A nanobody against the lichenan-specific phosphotransferase enzyme IIB component

We begin with a nanobody of 118 residues, sitting against a patch of helix and loop on its target, the lichenan-specific phosphotransferase enzyme IIB component from Bacillota. All the structures and binding outcomes here come from computer prediction, and none has been measured.

The target sequence: MGKRRIMLACVAGMSTSLLVSKMQKAAQEKNMDIEIFAVPAPEAMEEIKKELVDAVLLGPQVRFMEPDFKQQLEPQGIVVGVIPMLDYGMMNGSKVLEFAVNLLEK

The starting design: QVQLVETGGGLVQPGGSLKLSCAASGSISSFLAMGWYRQAPGKQRELVATMNRDGLTYSEDSVKGRFTISRDNAKNTVYLQMNSLKPEDTAVYYCNARIRYGGPEEYWGQGTQVTVSS

Computed backbone of the complex, before any changes:
């Protein structure tokens, strides 16, 4: 049994690292078996080739990449979504985690 | 464990056609995705075409318009129709399946050789 793997593809920076940490904490509090990590958006496609993921969450600053990501990744069985701007700006790890889980369940 | 078996490879002249088949030991309607990859000598394995459970497809730019992925759920088989073959298409073609058992799992076939040469 493997765990779900969620990649955030965002602009690099401390805000993204903090959001990941808050999402990891929220997952632990809910006893979810989920691996969460971030990569710079330009590197995301190459990183997915190296290691399979279940979901890619795009940061709002790279929303323009969503059509290309969906076109390439959804046929491979990987779900793609854009993190809501409010939840990203507020660093709301619990809401972003909920967003990811909803994508995986549908 | 899922087994994937590719057939249909062979030698063909430029401009010719081949149809590859990949039979799965499980019900492919439940897989997340199936697809075809290829590896030419001295090169990295590259994606050729994939199809997910909903029937969405993606094909690499070098093969768009020439290769078509399809499936037959009743036969648990995915196909790659390869038309207008070029010497650059020479490679071992691998079938791939992505399945979910609590996390992403990936299975590969043994590969089938496609050689395009006059």
């Amino acid at each position: 049994m493997g765990k779900r793997r969620i990649m955030l593809a965002c602009v690099a920076g401390m805000s993204t690292s903090l959001l990941v940490s808050k999402m990891q904490k929220a997952a632990q509090e809910k006893n979810m078996d989920i691996e969460i990590f971030a990569v710079p958006a330009p590197e995301a496609m190459e990183e997915i080739k190296k290691e399979l993921v279940d979901a890619v969450l795009l940061g709002p600053q790279v929303r323009f990449m969503e059509p290309d990501f969906k076109q390439q990744l959804e046929p491979q069985g990987i779900v793609v979504g854009v993190i809501p701007m409010l939840d990203y700006g507020m660093m709301n790890g619990s809401k972003v985690l909920e967003f990811a889980v909803n994508l995986l369940e549908k | 464990q899922v087994q994937l078996v590719e057939t249909g490879g062979g030698l063909v002249q430029p401009g010719g056609s081949l149809k590859l088949s990949c039979a799965a030991s499980g019900s492919i309607s439940s897989f997340l995705a199936m697809g075809w990859y290829r590896q030419a000598p001295g090169k990295q394995r590259e994606l050729v075409a994939t199809m997910n459970r909903d029937g969405l497809t993606y094909s690499e730019d070098s093969v768009k318009g020439r290769f078509t992925i399809s499936r037959d759920n009743a036969k648990n088989t995915v196909y790659l129709q390869m038309n207008s073959l070029k010497p650059e298409d020479t490679a071992v073609y691998y079938c791939n399946a992505r399945i979910r058992y609590g996390g992403p799992e990936e299975y590969w076939g043994q590969g089938t050789q496609v050689t395009v040469s006059s």

Numbering runs sequentially along each chain, without an antibody scheme. On one side of the interface, the binder gathers around target Pro75 and Gln76, using Ala33 from CDR1 and Thr50, Asn52 and Tyr58 from CDR2. On the other side lies CDR3. Its Arg98 spans target Gln76 and Leu52, its Pro104 rests on target Leu52 and Asp54, and its Gly103 makes a backbone hydrogen bond with target Gly2. Binder Arg100 sits near another positive charge, target Arg4. Each round makes a change to the best design so far, which we call the working design.

Round one is Y101R, in CDR3, where the tyrosine only grazes target Met1 and Gly2. Once it is introduced, the nanobody is predicted to become a tighter binder, and we carry the change forward. The arginine grazes the same residues, but its neighbours gain contacts: binder Arg100 with target Asp54, and binder Pro104 with target Arg5 and Val53. The benefit probably comes from how the loop settles.

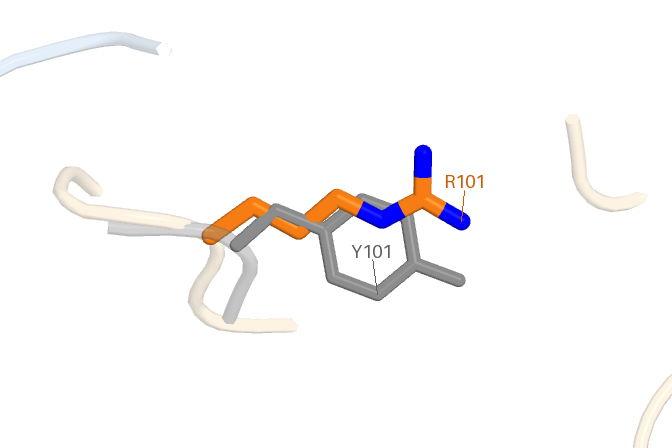
The binder's Y101R change, with the old side chain gray and the new one orange; target residues, blue in close-ups, are too distant to be drawn here. Throughout, dashed lines are the polar contacts of just the one model drawn; the text goes by what most predictions agree on, which may be fewer bonds.

Round two is L56P, at a CDR2 leucine that leans on target Pro75. The predicted interaction suffers badly, so leucine stays. The new proline hardly reaches that target residue. It likely gives up a useful hydrophobic contact, and its ring may also constrain the loop's backbone.

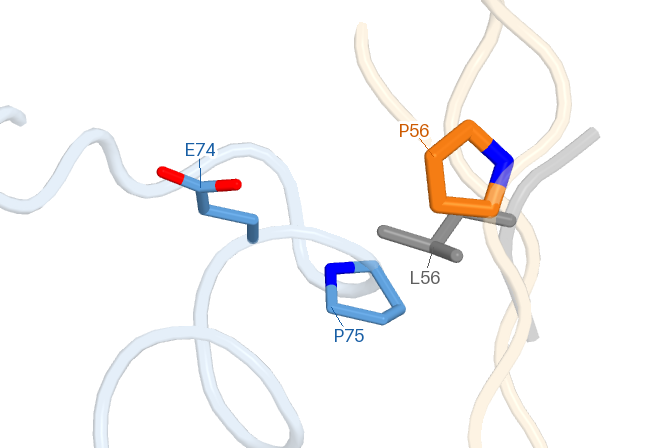
L56P beside target Glu74 and Pro75.

Round three is P104E. This CDR3 proline now lies against target Arg5, Leu52, Val53 and Asp54. Applied to the working design, the change strongly disfavors predicted binding and is dropped. The glutamate finds no lasting contact, and the binder sits differently. A carboxylate is plausibly a poor match for hydrophobic residues bordered by an aspartate.

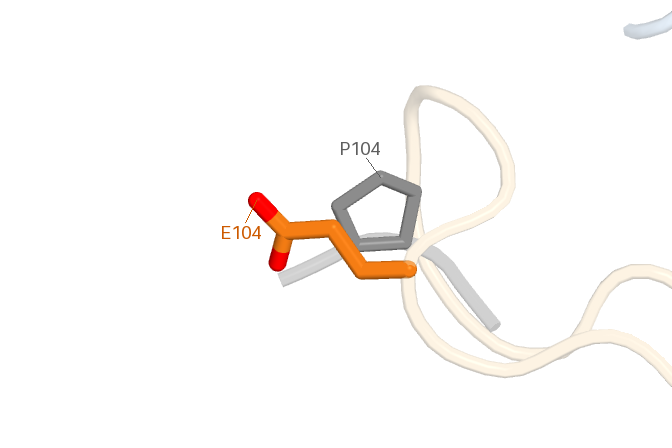
P104E, with the old binder laid onto the new pose and no target residue near enough to draw.

Round four is A33T, at the CDR1 alanine resting on target Gln76. Modelled engagement of the target is greatly reduced, so we keep alanine. Threonine still meets that glutamine, and binder Leu32, Leu47 and Thr50 gain contacts nearby. But hydrogen bonds disappear between binder Asn52 and target Pro75, and between binder Arg98 and target Gln76. A larger, polar side chain may unsettle this cluster.

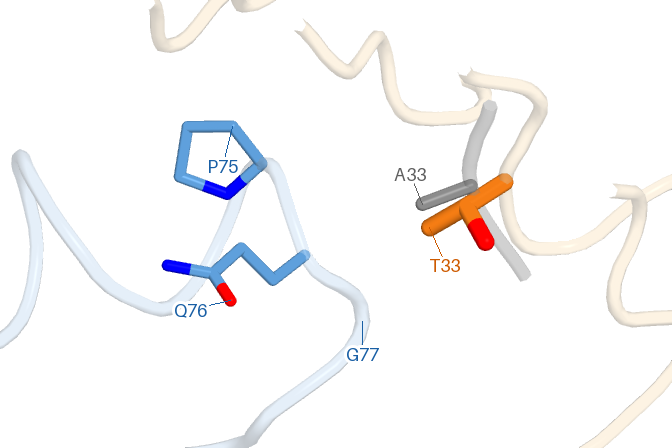
A33T with target Pro75, Gln76 and Gly77.

Round five is G103A, at the CDR3 glycine whose backbone bonds to that of target Gly2. In the prediction, the variant underperforms the working design and is set aside. Alanine only brushes target Met1 and Gly2, the hydrogen bond is gone, and binder Pro104 loses target Arg5. The methyl group may disturb the backbone while offering little in exchange.

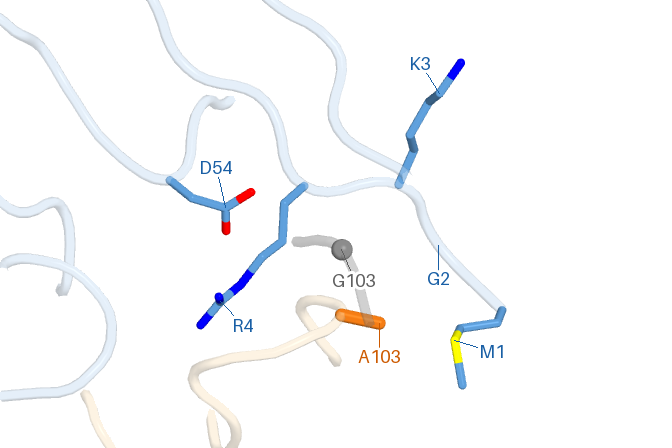
G103A with target Met1, Gly2, Lys3, Arg4 and Asp54.

Round six, L56H, returns to the leucine against target Pro75. Built into the working design, it loosens predicted binding, and leucine stays again. Histidine, like proline, makes only glancing contact. Together, the two results suggest that leucine's hydrophobic reach to the target's proline ring matters.

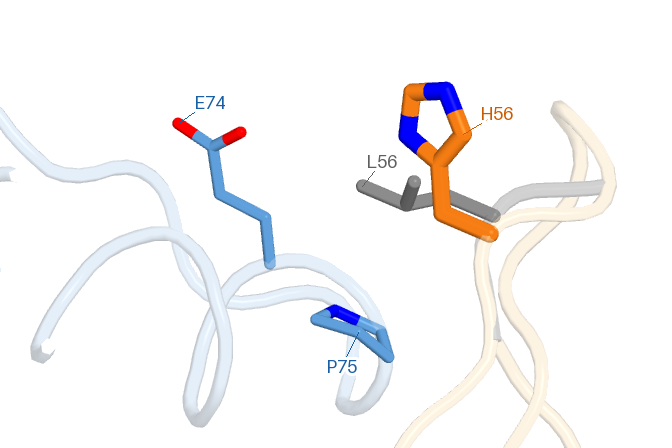
L56H beside target Glu74 and Pro75.

Round seven is G103Y, again at the glycine bonded to target Gly2. With this change, the nanobody is predicted to be neither a tighter nor a weaker binder, so glycine remains. Tyrosine makes a backbone hydrogen bond with target Lys3 instead and lies against target Arg5. Binder Arg101 picks up target Asp54 and Leu104, while binder Arg100 loses its salt bridge to that aspartate. Gains and losses appear to cancel.

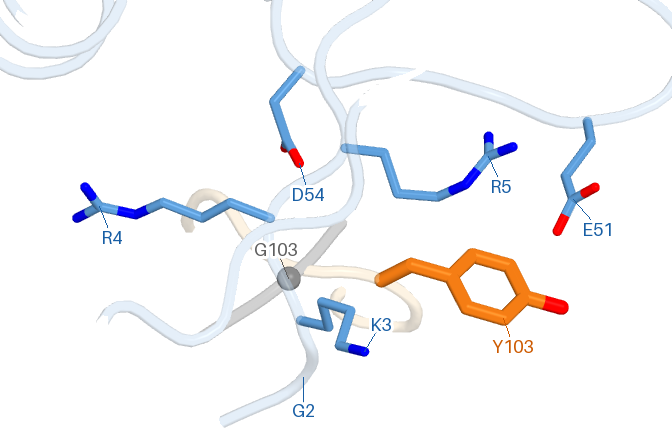
G103Y with target Gly2, Lys3, Arg4, Arg5, Glu51 and Asp54.

Round eight is A33V, at the alanine touching target Gln76. The predicted strength of the interaction is essentially unaffected, and we stay with alanine. Valine keeps the contact, but the binder shifts, losing the same hydrogen bonds as with threonine while its Tyr58 gains target Gln76. Valine and threonine are similar in shape, so threonine's hydroxyl may be the greater difficulty, though the contacts don't settle this.

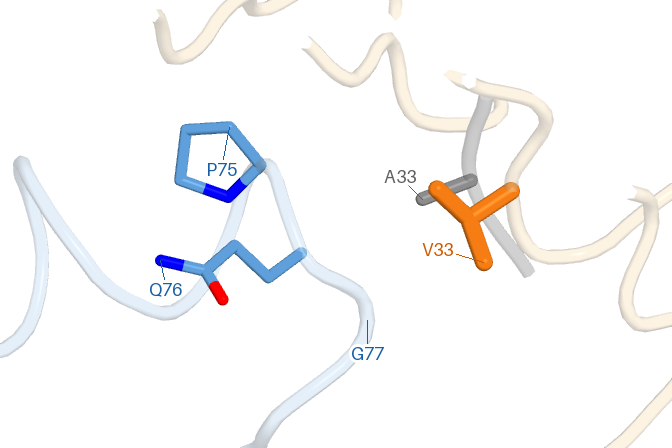
A33V with target Pro75, Gln76 and Gly77.

Round nine is R98L. This CDR3 arginine lies across target Leu52 and Gln76 and hydrogen-bonds to the glutamine. Applied to the working design, the change heavily disfavors modelled binding, and arginine stays. The variant cannot be placed reliably on the target, so we have no new contacts to read. Presumably leucine lacks the length and hydrogen-bond donors to bridge these two regions.

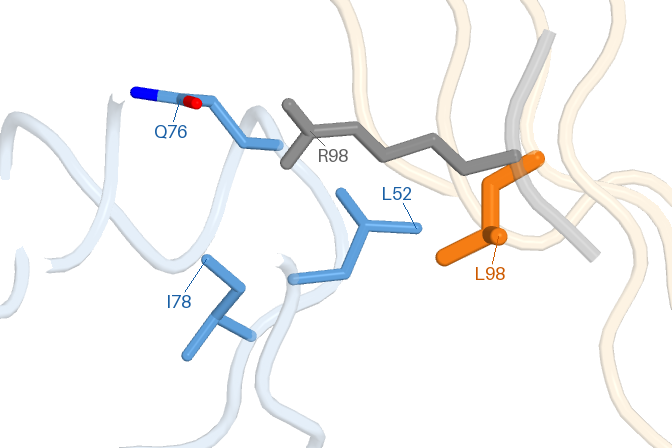
R98L laid onto the earlier design's pose, with target Leu52, Gln76 and Ile78.

Round ten is G103D, at the backbone partner of target Gly2. Computed engagement falls far below that of the working design, so glycine is retained. Aspartate only skims target Gly2 and Lys3. The binder shifts, and its Asn52 loses its hydrogen bonds to target Glu74 and Pro75. Repulsion from nearby target Asp54 is one possible cause.

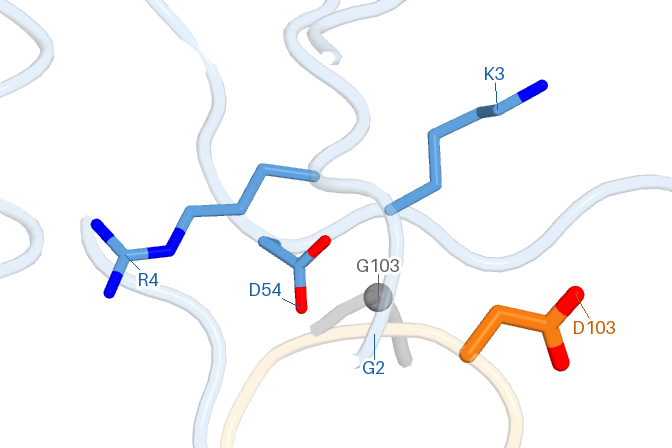
G103D with target Gly2, Lys3, Arg4 and Asp54.

Round eleven is R101F, at the arginine lightly touching target Met1 and Gly2. The variant is predicted to underperform the working design and is not kept. Phenylalanine has no stable contact, and two gains from round one vanish: binder Arg100 pressing on target Asp54, and binder Pro104 on target Arg5. Arginine seems to support this loop better than either aromatic residue.

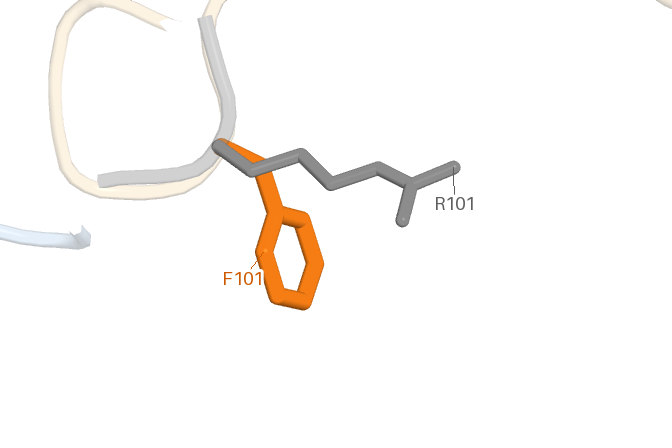
R101F, with no target residue near enough to draw.

Round twelve is L32H, at a CDR1 leucine that just reaches target Gly77. Introduced into the working design, it weakens predicted binding, so we keep leucine. Histidine's contact is equally faint. Binder Arg100 and Gly102 gain hydrogen bonds to the target backbone, but the arginine gives up its salt bridge with target Asp54. That loss may matter, since the local contacts explain little.

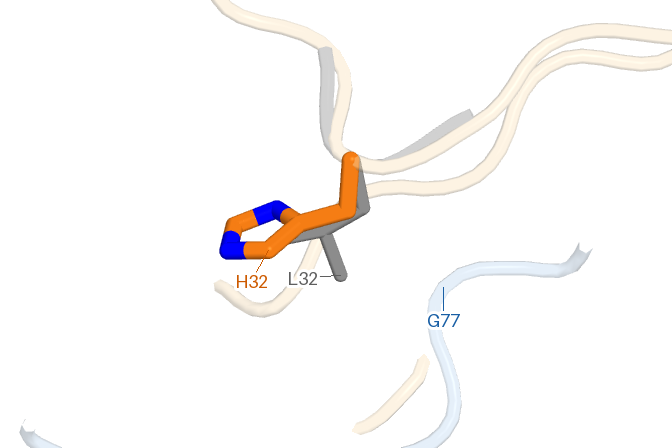
L32H beside target Gly77.

Round thirteen is P104I, at the proline resting on target Arg5, Leu52, Val53 and Asp54. Once it is introduced, the nanobody is expected to bind more tightly, and the change joins Y101R in the working design. Isoleucine lies against target Leu52 and Asp54, and its backbone hydrogen-bonds to the aspartate. Unlike proline, it has an amide hydrogen to donate, and unlike glutamate, it is hydrophobic, a combination that likely explains the gain. Binder Thr50 also bonds to the backbone of target Pro75, and binder Arg98 moves its hydrogen bond to the backbone of target Gln76.

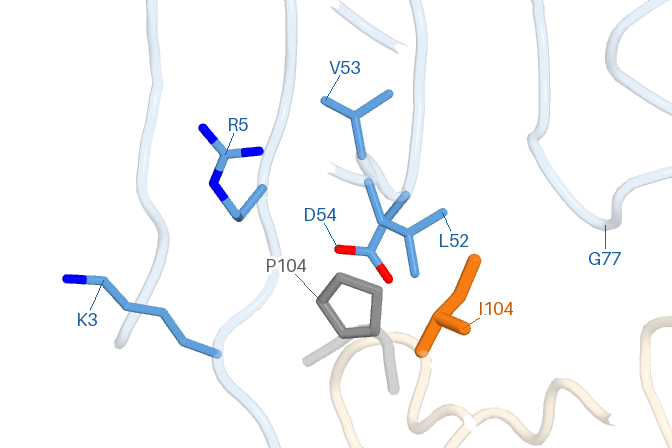
P104I with target Lys3, Arg5, Leu52, Val53, Asp54 and Gly77.

Round fourteen is A33G, at the alanine whose methyl group meets target Gln76. The modelled interaction suffers severely, and alanine stays. Glycine holds no persistent contact. Taken with threonine and valine, this suggests that the position needs a compact, nonpolar side chain to fill the space.

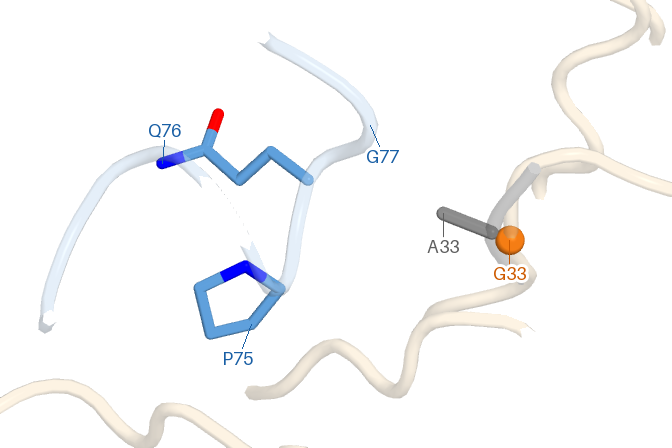
A33G with target Pro75, Gln76 and Gly77.

Round fifteen repeats G103Y, with the glycine still bonded to target Gly2 but now next to binder Ile104. Applied to this working design, the change strongly disfavors predicted binding and is dropped. Tyrosine hydrogen-bonds to the backbone of target Gly2 and lies along target Gly2, Lys3 and Arg4, while binder Gly102 bonds to that arginine. These contacts don't account for the fall. The same change is about neutral beside proline, so perhaps the loop can no longer rearrange to compensate.

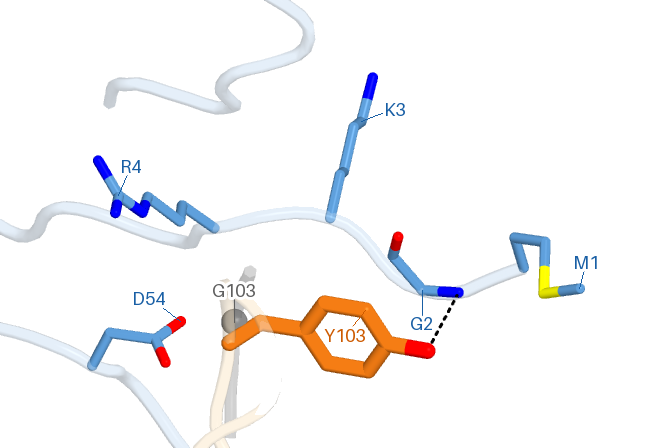
G103Y with target Met1, Gly2, Lys3, Arg4 and Asp54.

Round sixteen is N52Y. This CDR2 asparagine nestles against target Glu74 and Pro75, with hydrogen bonds to the backbone of each. Built into the working design, the change greatly loosens predicted binding, so asparagine stays. No dependable bound arrangement emerges. Tyrosine is probably too bulky to reproduce the close fit of a short amide.

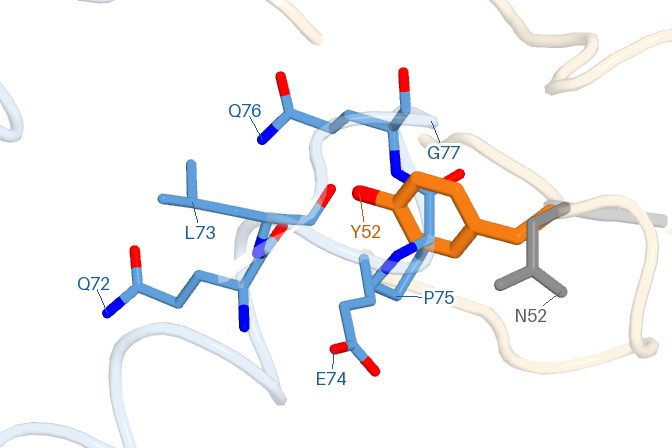
N52Y laid onto the earlier design's pose, with target residues Gln72 through Gly77.

Round seventeen is Y58R, at the CDR2 tyrosine covering target Gln72 and Pro75. With it, the nanobody becomes a weaker binder in the prediction, and we keep tyrosine. Arginine touches both residues and adds a hydrogen bond to the backbone of target Gln72, while binder Arg98 and Gly102 gain contacts too. None of that explains the decline, though an aromatic face may fit the proline ring better.

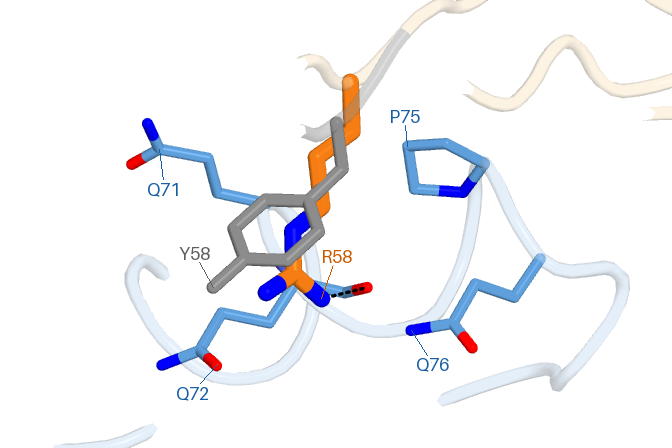
Y58R with target Gln71, Gln72, Pro75 and Gln76.

Round eighteen is R53Y, at a CDR2 arginine with no consistent contact on the target. The predicted interaction is more or less unaffected, and the working design stands. Tyrosine merely brushes target Lys106, suggesting a peripheral position where neither side chain contributes much.

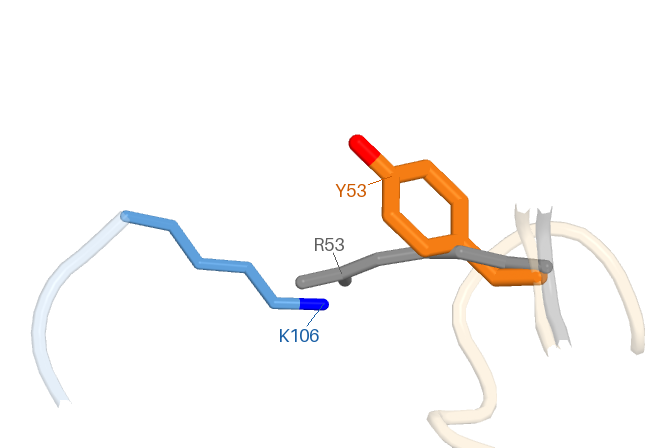
R53Y beside target Lys106.

The best design overall therefore carries Y101R and P104I. It is predicted to bind far better than the starting design, and its interface is modelled with confidence.

The final sequence: QVQLVETGGGLVQPGGSLKLSCAASGSISSFLAMGWYRQAPGKQRELVATMNRDGLTYSEDSVKGRFTISRDNAKNTVYLQMNSLKPEDTAVYYCNARIRRGGIEEYWGQGTQVTVSS

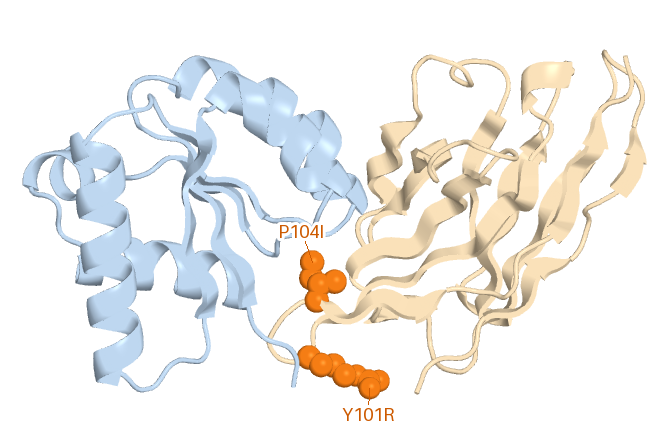
The whole final complex, with the target pale blue, the binder pale orange and the side chains changed by Y101R and P104I as orange spheres.

So what does this target want from a binder? Around target Glu74, Pro75 and Gln76, the predictions favor hydrogen bonds to the backbone, surrounded by close nonpolar contact. Binder Thr50, Asn52 and Arg98 supply the bonds, with the long arginine also reaching target Leu52. Binder Leu56 and Tyr58 offer hydrophobic and aromatic surfaces to the target's proline. At binder position 33, a small nonpolar side chain is favored, with alanine and valine about equal.

Around target Leu52 and Asp54, the predictions favor a hydrophobic residue at binder position 104 whose backbone can donate a hydrogen bond, alongside a salt bridge from binder Arg100. Near the target's amino terminus, they favor binder Arg101 and Gly103, both of which pair with the backbone of target Gly2 in the final design.

In the binder, the predictions argue against acids at 103 or 104, aromatics at 101, histidine at 32, and threonine or glycine at 33. They also argue against a bulky ring in place of Asn52, a shorter hydrophobe in place of Arg98, and giving up the nonpolar surfaces of Leu56 or Tyr58. Added contacts alone do not ensure better predicted binding, and a change tolerated in one version of CDR3 can be costly once its neighbour changes.